A binder for this site has to suit helices that carry oily and aromatic side chains close to acidic and other polar ones. Covering the nonpolar groups can pay, but any charge or amide buried along the way needs a partner to replace the water it loses. The target is a sigma factor from Actinomycetes, possibly just one domain of it, and the binder is a nanobody (VHH).

Target sequence: MADRAIFQDFVVARSDRLLRFAYLLTHDWATAEDLLQESLAKAWFAWPGIDEPEAYVRRVLITTYTGVPVANSENPTDIALNCGY

Starting nanobody: QVQLVESGGGLVQPGGSLRLSCAASGFSISIYALGWFRQDPGKEREFVAALDALLDTTAYADSVKGRFTISRDNAKNTLYLQMNNPKPEDTAVYYCARGRIGVISSDPGYVSYWGQGTQVTVSS

This is the structural model for those sequences.
Amino acid sequence: MADRAIFQDFVVARSDRLLRFAYLLTHDWATAEDLLQESLAKAWFAWPGIDEPEAYVRRVLITTYTGVPVANSENPTDIALNCGY
Amino acid sequence: QVQLVESGGGLVQPGGSLRLSCAASGFSISIYALGWFRQDPGKEREFVAALDALLDTTAYADSVKGRFTISRDNAKNTLYLQMNNPKPEDTAVYYCARGRIGVISSDPGYVSYWGQGTQVTVSS
């Protein structure tokens, strides 16, 4: 109950910014919307354990898009390539 | 492939009832926001009702509150719109829509997938 309302407030407040972030990864708005939706669903199922939801969803967007865990990336070059540097 | 297939449209008398169905495929409705929009020829699509299945919330346009009911059957992966006491102004093509989790709204810009539409005609 309380978790649902907090999640909904988060999505309302942050989803457009997260969509723009997903677009930076995908370069296609339709693909970005699908990626965001998948990532928000994952965040919902993990919600009780999430301390900083926006940071979590950004990491999930990257790992879902690339298949490479961002926190466990082996070198800075991989991080720069994944972020479009 | 995500698909939304509406059915159950047709001719209905004022004061009668009609139930629209939207069979979803390619995704589970249990974690998405779904809704119904309607459109008159030459006009923009108008919000009717929404259900966020993951968050278990509903919203209705003022013009249909108390008359229409949105519902779902997760086992059949199907969304419904029960139309009670329809009026001639409810005549339109009705579209099933999938929106963003938590942000399905009266703005069709948040809709990522549309059905083909089903005609509802309320006779005088």

Residues are numbered sequentially along each chain, not by an antibody scheme. All structures and shifts in binding described here come from computation, not experiment.

At the start, the binder's CDR1 lays I31 against target A41 and F45, and Y32 against Q37. In CDR2, L54 and L55 meet target W44, with L55 also reaching R4, F7 and Q8. CDR3 supplies R98 and R100, which form salt bridges to target acids, along with I101, V103 and Y113. Each candidate is made from, and compared with, the best design so far, called the working design.

## Candidate 1: Y110N

What happens when Y110N replaces an aromatic ring in CDR3 with a small amide? The change is predicted to be neutral. Y110 only grazes target D16, and N110 has no lasting contact, so the ring seems to contribute little. Binder I31 newly touches target Q37, and I101 reaches E33 and L36, without a net benefit. The starting sequence remains the working design.

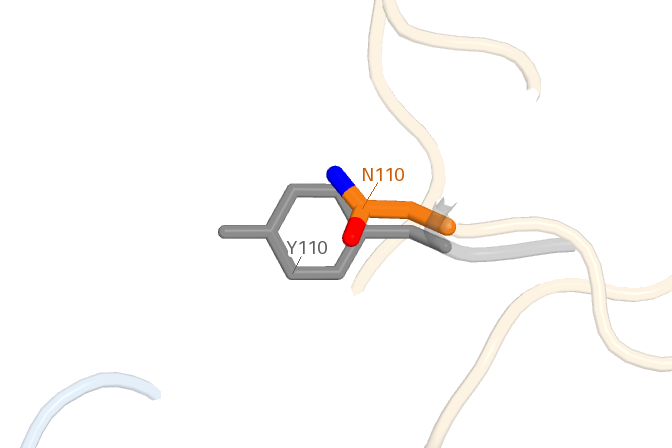
Y110N has no target residue near enough to draw; in the close-ups, the old side chain is gray, the new one orange and target residues blue. Throughout, dashed lines are the polar contacts of just the one model drawn; the text counts only contacts that most of the models share.

## Candidate 2: I101G and V103I

How does CDR3 respond when I101G removes one side chain and V103I lengthens another? This candidate is predicted to bind more tightly. I101 lies against target F7 and A41, with a backbone hydrogen bond to Q37, whereas G101 bonds through its backbone to S15. Position 103 moves from target V11 to V12 and S15. Binder R100 also gains contact with target L19, and I31 with Q37. Glycine may let the loop settle differently while isoleucine covers more of the helix, but neither change can be credited alone. Both are carried forward.

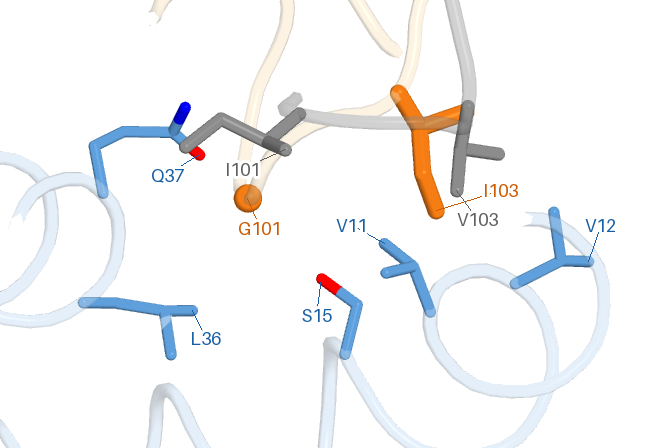
I101G and V103I, shown with target V11, V12, S15, L36 and Q37.

## Candidate 3: T57N

What does T57N, a swap between small polar residues in CDR2, do to binding? The predicted effect is strongly negative. T57 rests against target R4, and with asparagine the binder cannot be placed reliably. Threonine's branched shape and methyl group may suit that spot better than an amide, although this contact hardly explains so large a loss. Threonine stays.

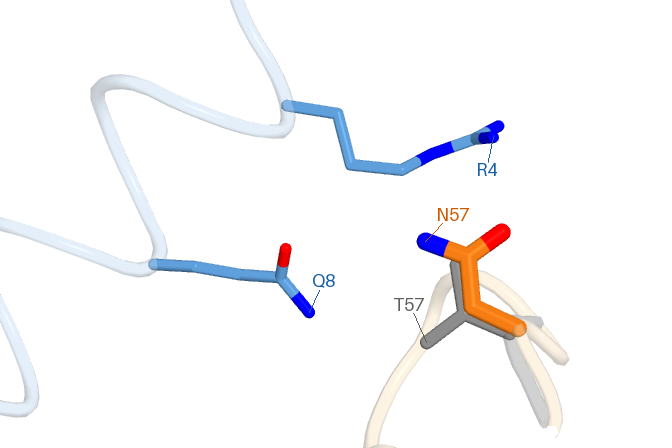
T57N, overlaid on the earlier design's pose beside target R4 and Q8.

## Candidate 4: G99L

How does the binder fare when G99L puts a leucine between the arginines of CDR3? The change is predicted to be beneficial. G99 merely brushes target E33, and L99 holds no persistent target contact, so direct packing does not explain the gain. Next door, binder R100 leaves target L19 and lies against E33. Leucine may restrict the loop's backbone in a useful way, though that is an inference. L99 joins the working design.

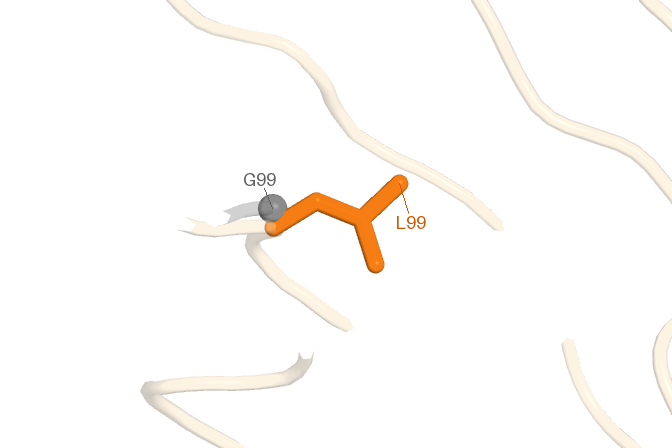
G99L, with no target residue close enough to be drawn.

## Candidate 5: S112N

What follows when S112N exchanges a hydroxyl for an amide late in CDR3? The result is a predicted loss. S112 hydrogen-bonds to target E33, which N112 scarcely reaches. Binder R98 loses the salt bridge it has with E33 in the working design, and R100 stops lying against that glutamate. A new bond from the G101 backbone to E33 does not compensate. The short hydroxyl may hold E33 where the arginines can use it, and serine is kept.

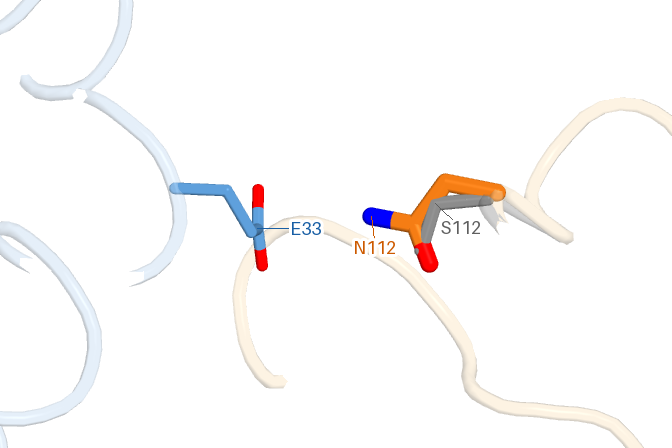
S112N, shown with target E33.

## Candidate 6: Y32T

What if Y32T keeps a hydroxyl in CDR1 but drops the ring? This candidate is predicted to bind far more weakly. Y32 hydrogen-bonds to target D34 while lying against Q37, and the threonine version yields no dependable model of the complex. Threonine is probably too short to do both jobs, since its hydroxyl sits much nearer the backbone. The working design retains tyrosine.

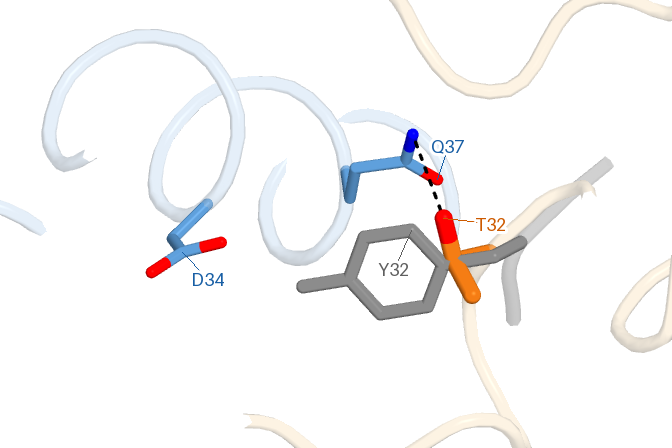
Y32T, shown with target D34 and Q37.

## Candidate 7: L54P and Y110K

What comes of pairing L54P in CDR2 with Y110K in CDR3? Together they are predicted to be highly deleterious, and the binder's position becomes uncertain. L54 covers the nonpolar patch of target A41, W44 and F45, while Y110 is only in glancing contact with D16. Proline would cover less of that patch and constrain the backbone, making it the likelier cause, but this candidate cannot separate the changes. The pair is set aside.

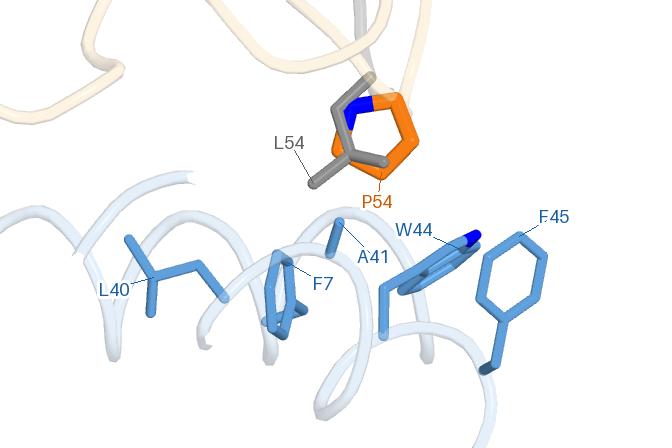
L54P, shown with target F7, L40, A41, W44 and F45.

## Candidate 8: S112A

How much does it matter when S112A removes a single oxygen from CDR3? The predicted loss is large. The hydrogen bond from S112 to target E33 disappears, and alanine makes no stable contact in its place. As with asparagine, binder R98 and R100 lose their hold on E33 while the G101 backbone bonds to it. The repeated pattern suggests that the serine hydroxyl organizes its neighbors around this acid. S112 remains.

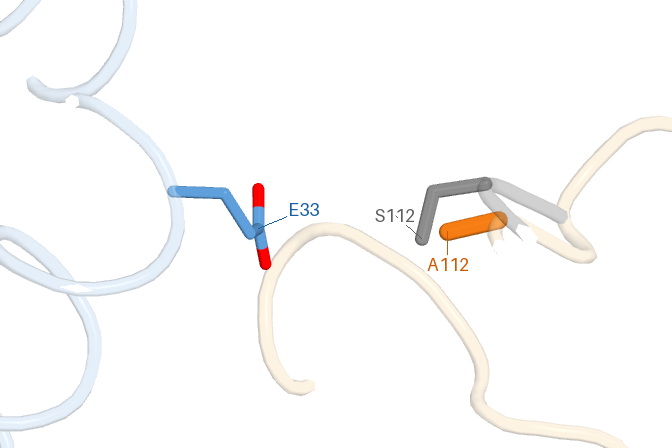
S112A, shown with target E33.

## Candidate 9: G101T

What is the effect of G101T, which places a branched side chain in the middle of CDR3? The predicted effect is negative. G101 bonds through its backbone to target S15; T101 bonds to Q37 instead and presses against Q37 and L40. Binder R100 also loses its packing with target E33. Threonine's backbone partner is the same as that of the original isoleucine, which hints that branched residues steer the loop into a less favorable arrangement. Glycine is retained.

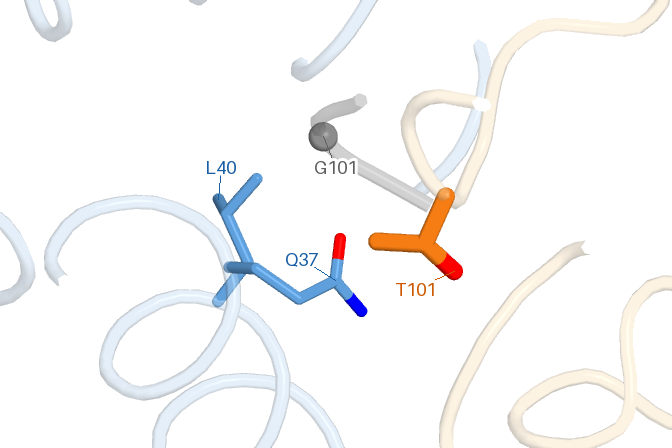
G101T, shown with target Q37 and L40.

## Candidate 10: T57Q and I103N

How do amides fare when T57Q in CDR2 is combined with I103N in CDR3? A much weaker interaction is predicted, with no trustworthy placement of the binder. In the working design, T57 touches target R4 and hydrogen-bonds to Q8, while I103 rests on S15. Glutamine could overshoot the space threonine fills, and asparagine would bring a polar group near target V11 and V12. Either could be responsible, and neither is adopted.

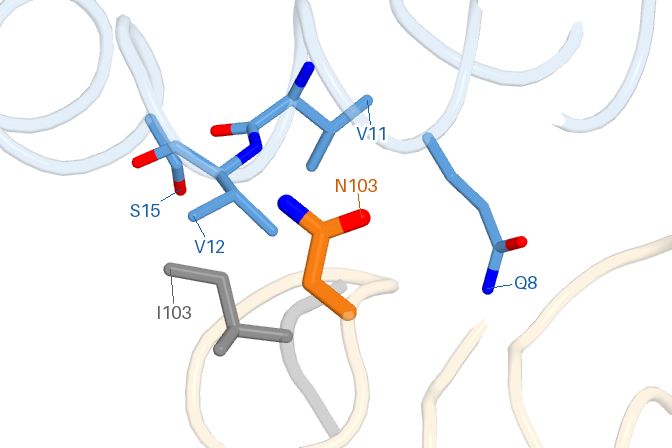
I103N, overlaid on the earlier design's pose with target Q8, V11, V12 and S15.

## Candidate 11: Y110K

What does Y110K do in CDR3 on its own? It brings a predicted gain. Like the tyrosine, K110 only skims target D16, while binder R100 gives up its salt bridge to D16 and regains contact with L19. These contacts do not clearly explain the result. A positive charge near an acidic surface may help at a distance, which would fit the neutral outcome for uncharged asparagine. The result also points to L54P as the damaging change in candidate 7. K110 enters the working design.

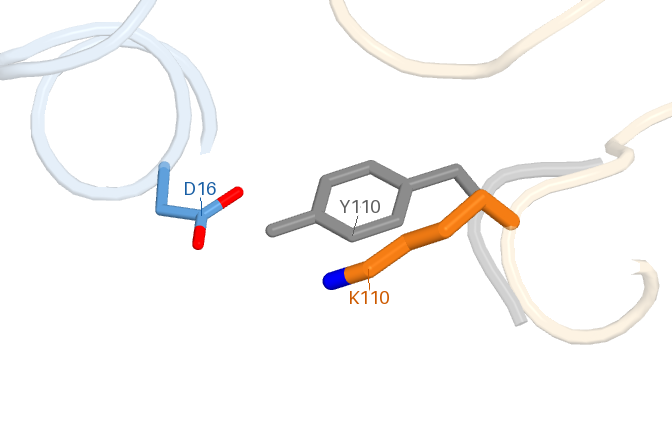
Y110K, shown with target D16.

## Candidate 12: I103Y

What happens when I103Y trades an aliphatic side chain in CDR3 for an aromatic one? Tighter binding is predicted. By now I103 lies across target V11, V12 and S15, and Y103 covers the same residues. With the partners unchanged, the advantage may come from a broad ring shielding the valines more completely. The tyrosine is carried forward.

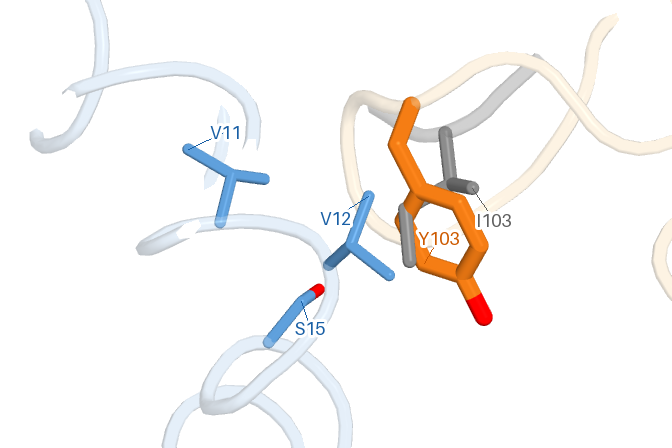
I103Y, shown with target V11, V12 and S15.

## Candidate 13: I31Q

How does CDR1 respond to I31Q, which makes a nonpolar position polar? The change is predicted to be severely deleterious. I31 fits against target Q37, E38 and A41, and its backbone hydrogen-bonds to Q37. With glutamine, no convincing bound structure emerges. Although some of its neighbors are polar, isoleucine probably serves as a compact shape against the helix, a role that a flexible amide fills poorly. I31 stays in place.

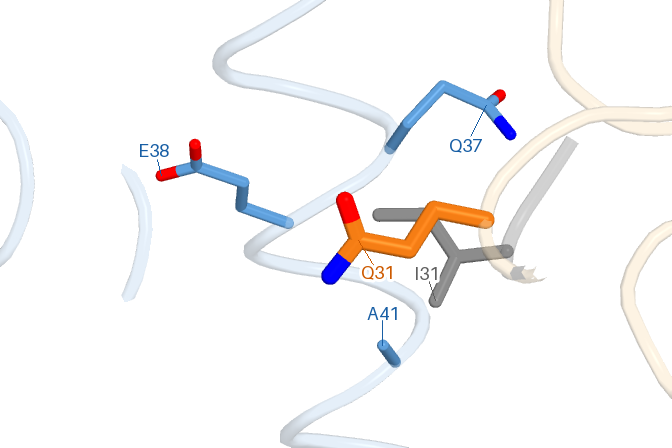
I31Q, overlaid on the earlier design's pose with target Q37, E38 and A41.

## Candidate 14: Y32R

What results when Y32R brings a long, positively charged side chain into CDR1? This candidate is predicted to bind more weakly. R32 turns tyrosine's hydrogen bond with target D34 into a salt bridge and still lies against Q37, but the backbone of binder G102 loses its bond to Q37. Taken with the threonine result, this suggests that both reach and a rigid ring matter here, and that a charge pair is no substitute. Y32 is kept.

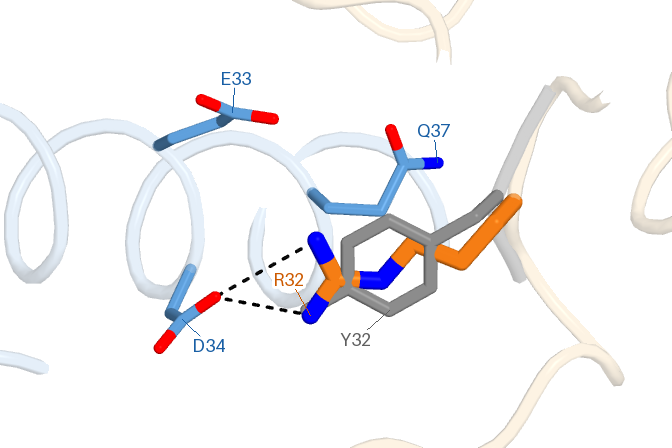
Y32R, shown with target E33, D34 and Q37.

## Candidate 15: S112Y

What if S112Y mounts the CDR3 hydroxyl on a large ring? The predicted effect is negative. In place of serine's hydrogen bond to target E33, Y112 leans on W29, A30 and E33 and bonds to the A30 backbone. The binder's G101 backbone picks up E33, but R98 loses its salt bridge there, and I31 and G102 lose their backbone bonds to Q37. The added surface apparently cannot repay the disturbed polar network, so the working design keeps serine.

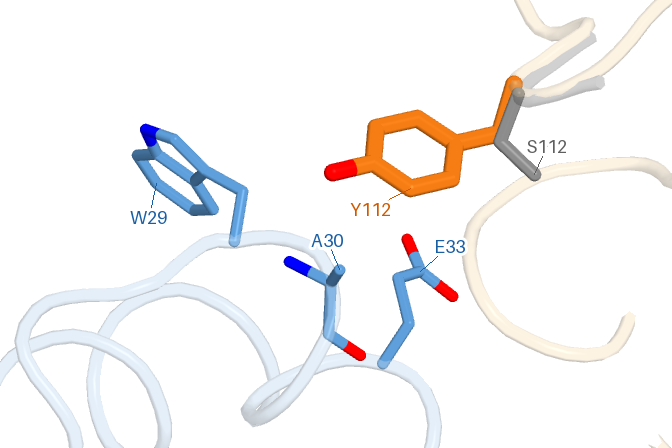
S112Y, shown with target W29, A30 and E33.

## Candidate 16: Y113I

How does Y113I, near the end of CDR3, affect the binder? It is predicted to be deleterious. In the working design Y113 makes only faint contact with target A30 and E33, and I113 has no consistent contact. So small a difference says little about the cause, though the ring may help support the loop. Tyrosine remains.

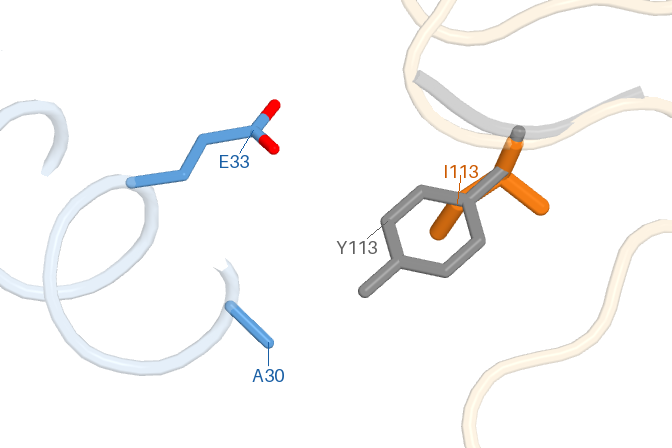
Y113I, shown with target A30 and E33.

## Candidate 17: A33H

What does A33H do by enlarging a small residue in CDR1? The outcome is a large predicted loss. Both alanine and histidine only graze target Q37, and the differences appear nearby. Binder I31 stops packing against Q37, and L54 loses target F45 while gaining a backbone bond to W44. The imidazole may crowd the neighboring loops and shift them on the helix. Alanine is retained.

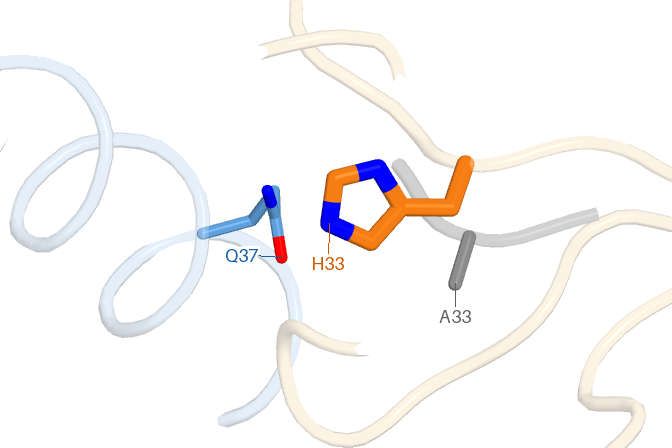
A33H, shown with target Q37.

## Candidate 18: L55I

What happens when L55I moves the branch point of a CDR2 side chain? The predicted effect is essentially nil. I55 keeps leucine's backbone hydrogen bond to target R4 and its packing against R4, F7, Q8 and W44, while binder L54 adds contact with F7. This pocket seems to accept either isomer, and the working design keeps leucine.

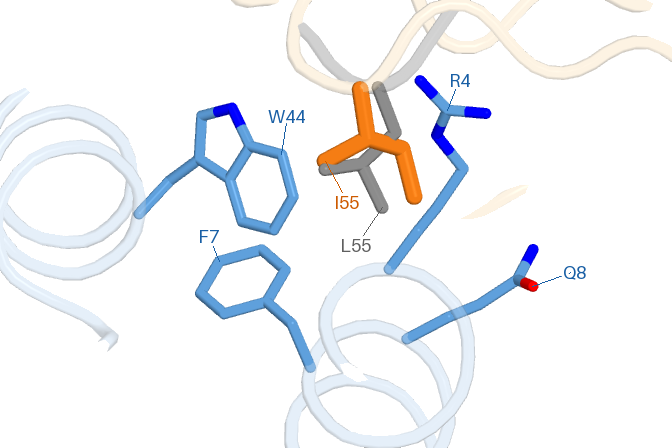
L55I, shown with target R4, F7, Q8 and W44.

## What this target favors

The best design is candidate 12, which carries G99L, I101G, Y103 in place of the original valine, and Y110K, all in CDR3. It is predicted to bind far more tightly than the starting nanobody, and its interface is modelled with confidence.

Final sequence: QVQLVESGGGLVQPGGSLRLSCAASGFSISIYALGWFRQDPGKEREFVAALDALLDTTAYADSVKGRFTISRDNAKNTLYLQMNNPKPEDTAVYYCARLRGGYISSDPGKVSYWGQGTQVTVSS

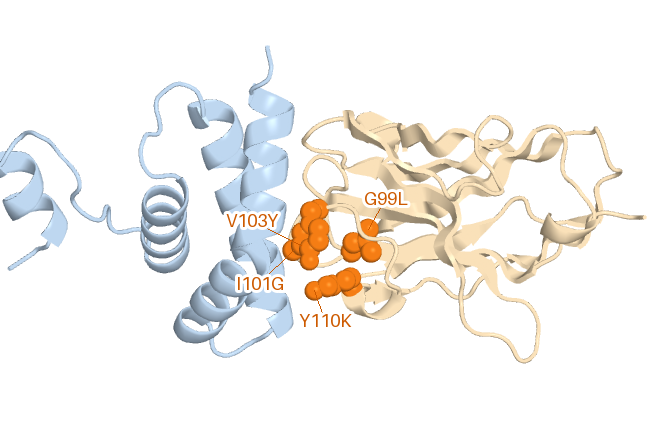
The final complex, with the target pale blue, the binder pale orange and side chains that differ from the start as orange spheres.

The predictions favor nonpolar side chains over the target's oily surfaces: binder I31 against A41 and its neighbors, L54 on A41, W44 and F45, leucine or isoleucine at 55 beside F7 and W44, and an aromatic ring at 103 across V11, V12 and S15.

On the polar side, they favor closely fitted partners. Binder Y32 serves target D34 and Q37, T57 sits against R4, and the short hydroxyl of S112 bonds to E33. R98 bridges to E33 and D34, with R100 lying against E33. Glycines at binder positions 101 and 102 offer backbone bonds to target S15 and Q37. L99, K110 and Y113 are also preferred, despite little direct contact.

The changes to avoid, by these predictions, are amides at binder positions 31 and 57, a bulky residue at 33, a branched one at 101, the tested replacements for Y32, S112 and Y113, and probably proline at 54. An added salt bridge or extra packing is not expected to help when it costs the existing bonds to target E33 and Q37.